Q: The target is a GIY-YIG nuclease family protein from Phenylobacterium, with this sequence: MQDFIELLGASGAAYRFRRRLTGTPHLPAAGNYVLVQETASGFKVLTVGASLDLSTLRPPSAARTGRRQSHLFTRLNIARAARTAEHEDLAANYQAARLVTDDA

The starting minibinder is: MLSKEEVLAFLERVEERYDSASKEEKIRMVRAAMRVLKASEDEDFKEFYRELFVYPGVDEEAISDEETARDYFKAVMAYKEEEER

Backbone model:
Amino acid sequence: MQDFIELLGASGAAYRFRRRLTGTPHLPAAGNYVLVQETASGFKVLTVGASLDLSTLRPPSAARTGRRQSHLFTRLNIARAARTAEHEDLAANYQAARLVTDDA
Amino acid sequence: MLSKEEVLAFLERVEERYDSASKEEKIRMVRAAMRVLKASEDEDFKEFYRELFVYPGVDEEAISDEETARDYFKAVMAYKEEEER
């Protein structure tokens, strides 16, 4: 499994995310995240999110035999304006994904 | 260029003084902490600075009010703890 992925927003900007490892603490900082699922051809983006505290996110459990594995990836983004702008840019490009934010 | 020990010592002083500081002092202290990370010779501190500002394209001037200063302060103190173990 790759340690990093790069996703494009609707603007064409590239955003690099680091894989959140199971059992390893995450820095308690604000940022953006994506939940992806492995596919035969790569990954499918399931969730695009923004969080005030990335450490509250739980990486997905190991997939049962015969099922596709999901992975959580995060990116620090402490300034609210940047975090919101990136969330909206990614959301516009991944219209099938679930959108999640805990910012007002 | 600052050694890892100099950076950690500076961050320790920020941690000790932050709660009693005025709003303006909090902003100044946190901005200074960011400059200290940037000036570090330690690659982990330099990469952390890049994660906070370079990769998201955020200027240190974004730290312009107490709420923002507190958010960056908390992130930097959590990172300091990780570096100390």

A: All structures and outcomes here are computed predictions, not measurements.

Q: Is editing binder Ala62 to Ser bad news for binding?

A: Yes, predicted binding suffers badly. This loop alanine has no steady target contact, yet the mutant cannot be placed reliably. The contacts don't explain why.

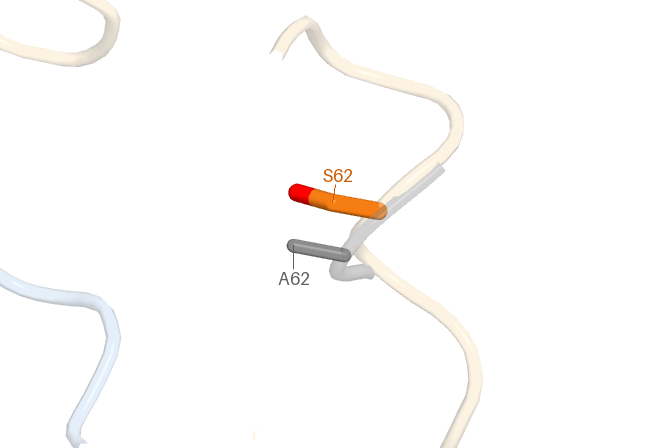
Ala62 to Ser is overlaid on the parent's pose, old side chain gray and new orange, with no target residues (otherwise blue) near enough to draw. Each close-up shows one of several predicted models, with close polar atoms joined by dashes; only those that persist from model to model count as bonds in the text.

Q: Would Arg13 to Glu, Glu43 to Pro, Glu51 to Asp and Glu82 to Met bind better or worse than the parent sequence?

A: Far worse, by prediction. Positions 13 and 43 stay off the interface. Asp51, in helix 3, keeps the salt bridge to target Arg18, and Met82, in helix 4, meets target Pro25 and Leu27. But binder Tyr55 loses its backbone hydrogen bond to target Arg75, and binder Glu67 its salt bridge to target Arg80.

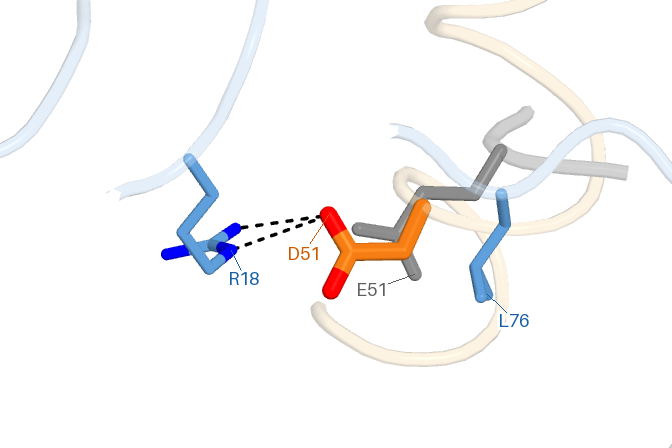
Glu51 to Asp is shown with target Arg18 and Leu76.

Q: Stronger, weaker or unchanged: Glu51 to Arg, Pro56 to Ala, Val58 to Leu and Tyr72 to Phe?

A: Much weaker in the model, with no dependable pose. Arg51 puts a positive charge where glutamate pairs with target Arg18. Repulsion is plausible, but the other edits also alter residues near the target.

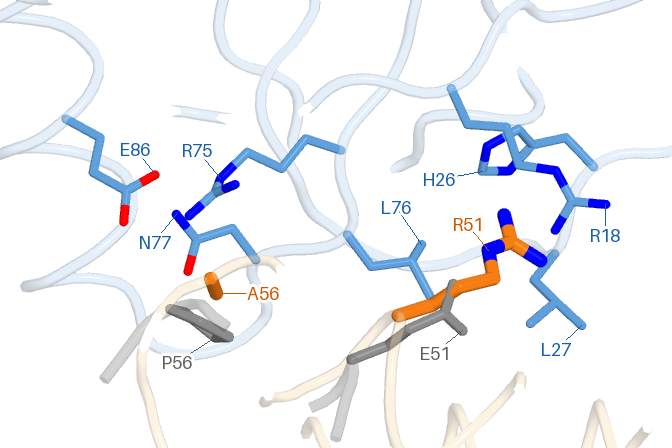
Glu51 to Arg and Pro56 to Ala appear with target Arg18, Arg75, Leu76 and Asn77.

Q: Do Ala33 to Leu, Glu51 to Asp, Tyr72 to Phe and Glu82 to Met hurt?

A: No, predicted binding rises, and this becomes the parent sequence. Leu33, in helix 2, stays off the interface. Asp51 holds target Arg18 and Leu76, and Phe72, in helix 4, holds target Ile78. Met82 lies against target Pro25, His26 and Leu27, where glutamate only grazed Leu27. Binder Glu47 and Leu52 gain contact with target Arg18 and Leu76 respectively, though the Arg80 salt bridge goes. No edit can take sole credit.

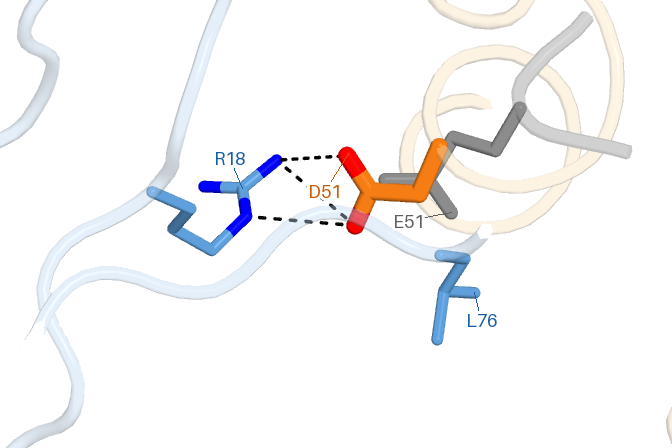
Glu51 to Asp is drawn beside target Arg18 and Leu76.

Q: Is Phe72 to Trp better or worse than the new parent sequence?

A: Far worse, the model says, and its placement is uncertain. Phenylalanine, like tyrosine before it, rests on target Ile78; the larger double ring may not fit.

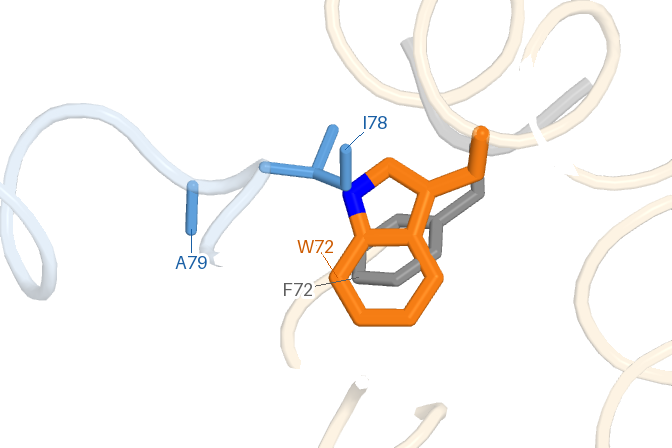
Phe72 to Trp is shown with target Ile78 and Ala79.

Q: How would you class Leu52 to Lys, Pro56 to Ala, Asp71 to Asn and Ala75 to Leu?

A: As a much weaker predicted binder, lacking a reliable pose. Lys52 brings charge to a helix 3 site touching target Leu76 and Ile78, and Leu75 adds bulk on helix 4 near target Leu27. Either could hurt, but neither is isolated.

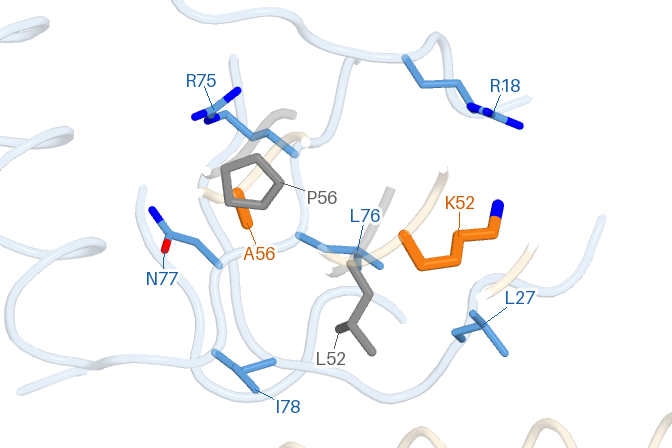
Leu52 to Lys and Pro56 to Ala appear with target Arg75, Leu76, Asn77 and Ile78.

Q: Does Ala78 to Gln cost anything?

A: Yes, predicted binding falls sharply, and no clear pose emerges. This helix 4 alanine sits against target Pro28, probably leaving too little room for glutamine.

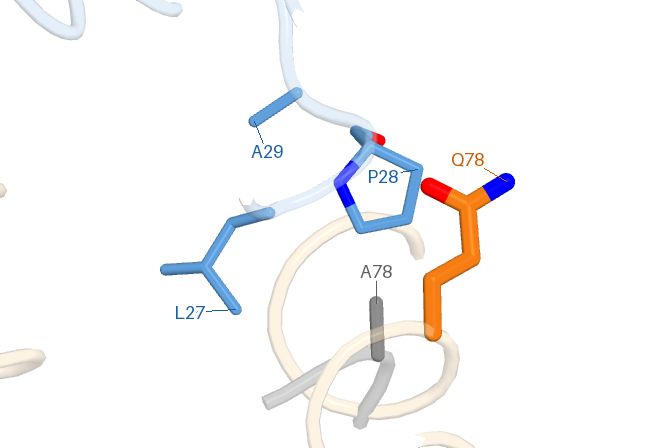
Ala78 to Gln is shown with target Leu27, Pro28 and Ala29.

Q: Better or worse with Leu33 to Met, Asp51 to Glu, Phe72 to Tyr and Tyr79 to Glu?

A: Far worse, as computed. Met33 stays off the interface, and Glu51 and Tyr72 keep their partners. But Glu79, in helix 4, only skims target Leu27, which tyrosine covered, and binder Glu47, Leu52 and Met82 lose their contacts with target Arg18, Leu76 and His26, respectively. Trading a ring for a charge beside leucine is a likely contributor.

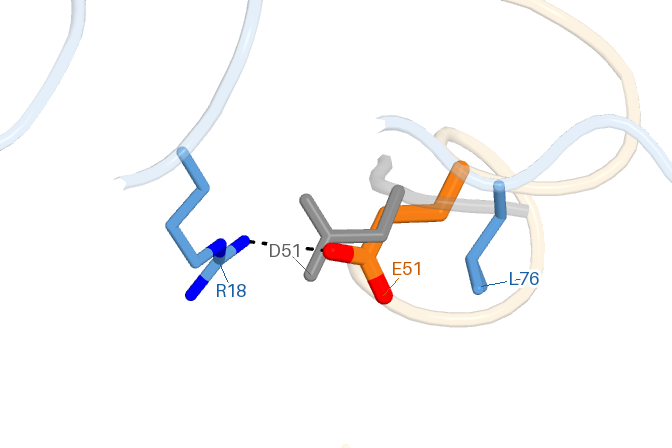
Asp51 to Glu is drawn with target Arg18 and Leu76.

Q: Where does Met82 to Glu fall: stronger, weaker or unchanged?

A: Much weaker by prediction, without a trustworthy pose. This reversal isolates Met82 as important in the parent sequence, probably because its flexible, nonpolar chain suits target Pro25, His26 and Leu27 better than a carboxylate does.

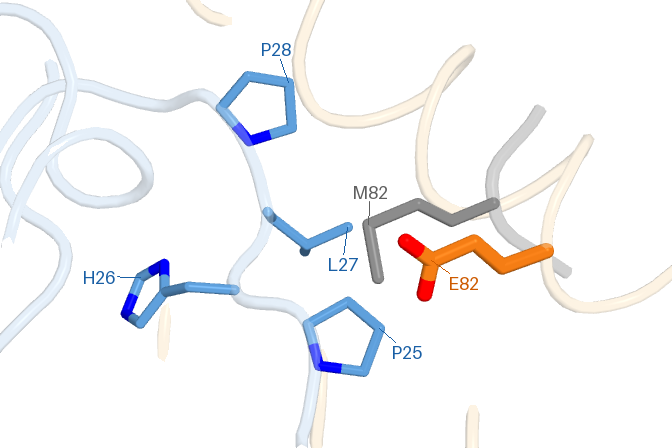
Met82 to Glu is shown with target Pro25, His26, Leu27 and Pro28.

Q: Is Pro56 to Phe bad news?

A: Yes, modelled binding drops steeply, and the pose becomes uncertain. This loop proline brushes target Arg75, Leu76 and Asn77. Its rigidity may help position neighboring binder Tyr55.

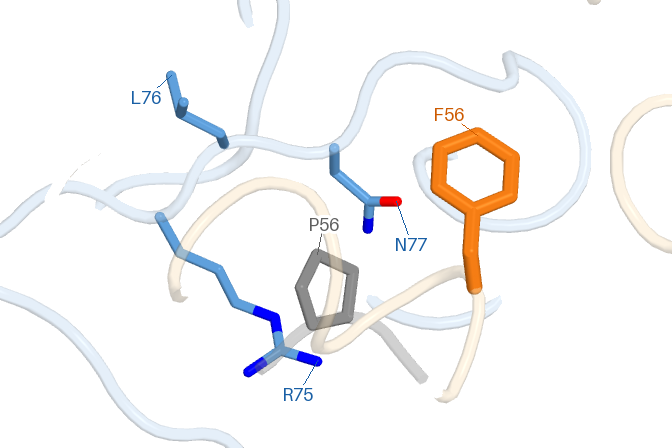
Pro56 to Phe is overlaid on the parent's pose, beside target Arg75, Leu76 and Asn77.

Q: Would Asp71 to Trp bind better or worse?

A: Far worse, by prediction, with no settled placement. This helix 4 aspartate just reaches target Ile78. Tryptophan could offer more nonpolar surface, but may crowd the site.

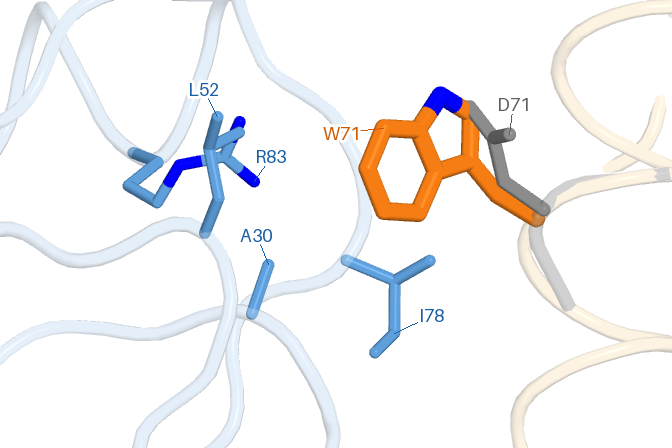
Asp71 to Trp is overlaid on the parent's pose, near target Ala30, Leu52, Ile78 and Arg83.

Q: Which bin for Leu52 to Phe: stronger, weaker or no change?

A: Much weaker in the model, which cannot place it reliably. Leucine contacts target Leu76 and Ile78. Phenylalanine is also nonpolar, so size or shape is the likelier problem.

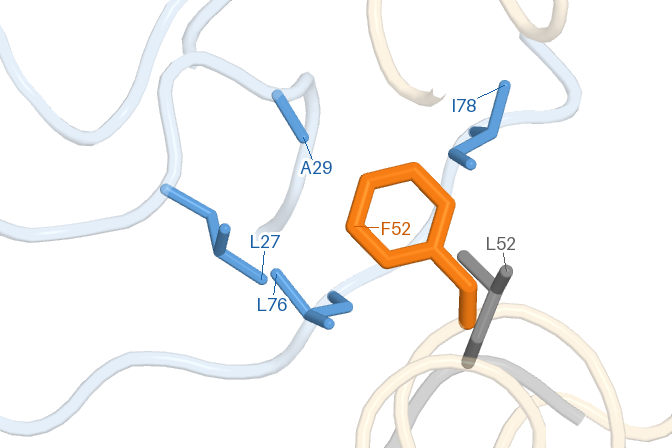
Leu52 to Phe is shown with target Leu27, Ala29, Leu76 and Ile78.

Q: Does Pro56 to Tyr harm binding?

A: Yes, severely in the prediction, leaving no credible pose. As with phenylalanine, added bulk near target Leu76 or lost loop rigidity could be responsible.

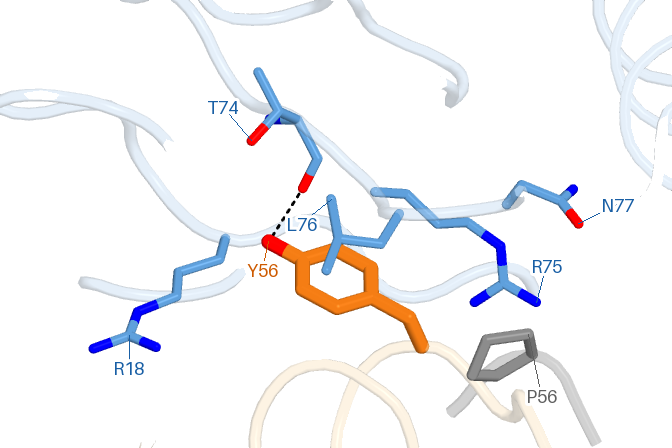
Pro56 to Tyr appears with target Arg75, Leu76 and Asn77.

Q: How do Asp51 to Ser, Leu52 to Ile, Ala75 to Asp and Tyr79 to Asn compare with the parent sequence?

A: They are predicted to bind far worse, with the pose unresolved. The charge pairing with target Arg18 at 51 and the ring against target Leu27 both go, while Asp75 brings charge near target Ile78. Their effects cannot be separated.

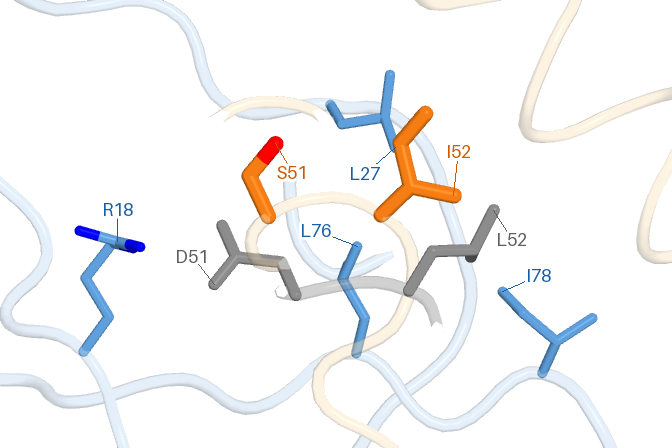
Asp51 to Ser and Leu52 to Ile are overlaid on the parent's pose, with target Arg18, Leu27, Leu76 and Ile78.

Q: Stronger, weaker or the same with Glu47 to Gln, Leu52 to Phe, Phe72 to Glu and Tyr79 to Val?

A: Much weaker, as modelled, with no firm pose. Gln47, in helix 3, cannot form glutamate's salt bridge to target Arg18, and the rings against target Ile78 and Leu27 vanish. Phe52 already fares badly alone, so the others' costs are unknown.

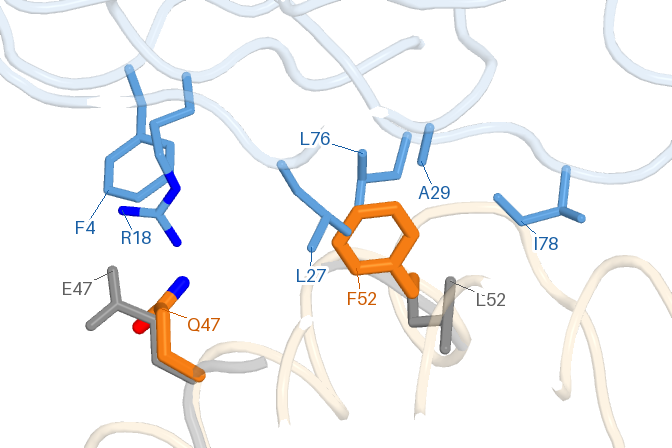
Leu52 to Phe and Glu47 to Gln are overlaid on the parent's pose, with target Arg18, Leu27, Leu76 and Ile78.

Q: Is Ala78 to Ser a setback?

A: No, predicted binding is about the same, and the parent sequence stays. Serine keeps the contact with target Pro28. Given the glutamine result, smallness seems to matter more than polarity here.

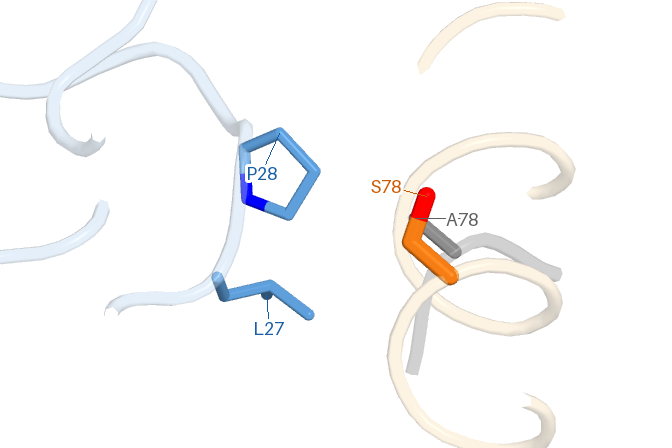
Ala78 to Ser is shown with target Leu27 and Pro28.

Q: Would Leu52 to Ala bind better or worse?

A: Better, by prediction, and it becomes the parent sequence. Alanine only grazes target Leu76 and Ile78, where leucine made fuller contact. Less bulk may let the surrounding residues settle closer, which would fit the poor result with phenylalanine.

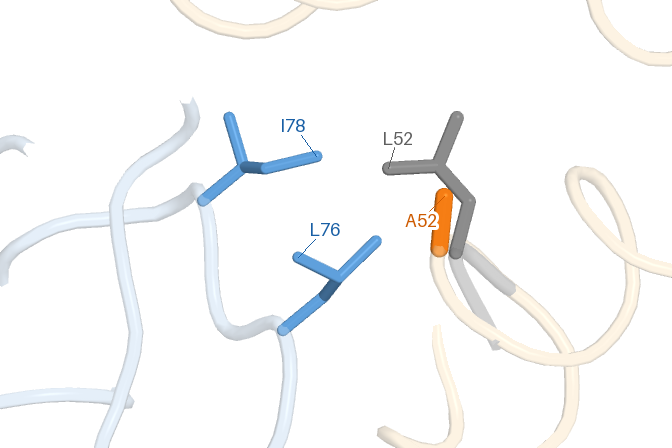
Leu52 to Ala is shown with target Leu76 and Ile78.

Q: How would you sort Asp51 to Tyr, Asp71 to Glu, Phe72 to Val and Tyr79 to Phe?

A: Much weaker in the prediction, without a convincing pose. Tyr51 gives up the salt bridge to target Arg18, and Val72 removes the ring now touching target Ile78 and Ala79. The other edits are more conservative, but none is tested alone.

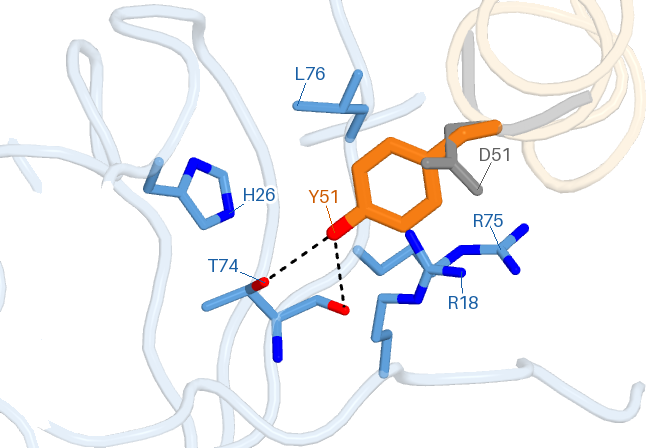
Asp51 to Tyr appears with target Arg18, Arg75 and Leu76.

Q: Which design is best overall?

A: The one carrying Leu33, Asp51, Ala52, Phe72 and Met82, with a confidently modelled interface and far better predicted binding than the start. Its sequence is: MLSKEEVLAFLERVEERYDSASKEEKIRMVRALMRVLKASEDEDFKEFYRDAFVYPGVDEEAISDEETARDFFKAVMAYKEMEER

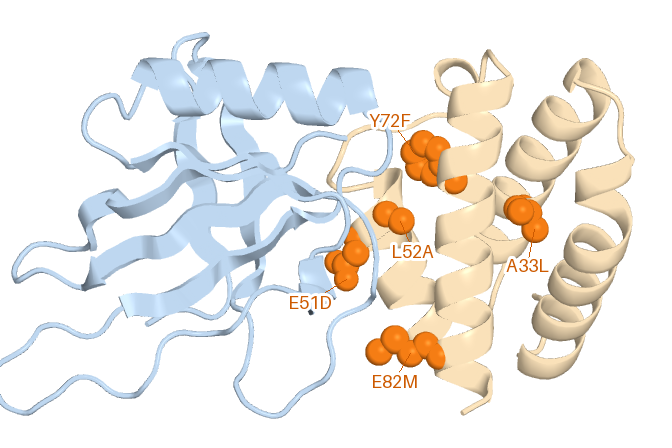
The final complex has the target in pale blue, the binder in pale orange and side chains that differ from the start as orange spheres.

Q: What does this target want from a binder?

A: The predictions favor acidic side chains at binder positions 47 and 51, facing target Arg18, and nonpolar cover for the target's loops. Binder Phe48, Tyr79 and Met82 gather around target Leu27, with Met82 also reaching Pro25 and His26, while binder Phe72 and Ala75 meet target Ile78. Binder Tyr55 rests on target Arg16 and makes a backbone hydrogen bond to target Arg75.

They also favor small binder residues at tight spots: alanine at 52, and alanine or serine at 78. Keep binder Pro56 and Ala62, though the latter's role is unexplained. Avoid aromatic rings at 52 and 56, tryptophan at 71 and 72, glutamine at 78 and glutamate at 82. Removing the acids or the ring at 79 also looks risky, though that evidence comes only from combined edits.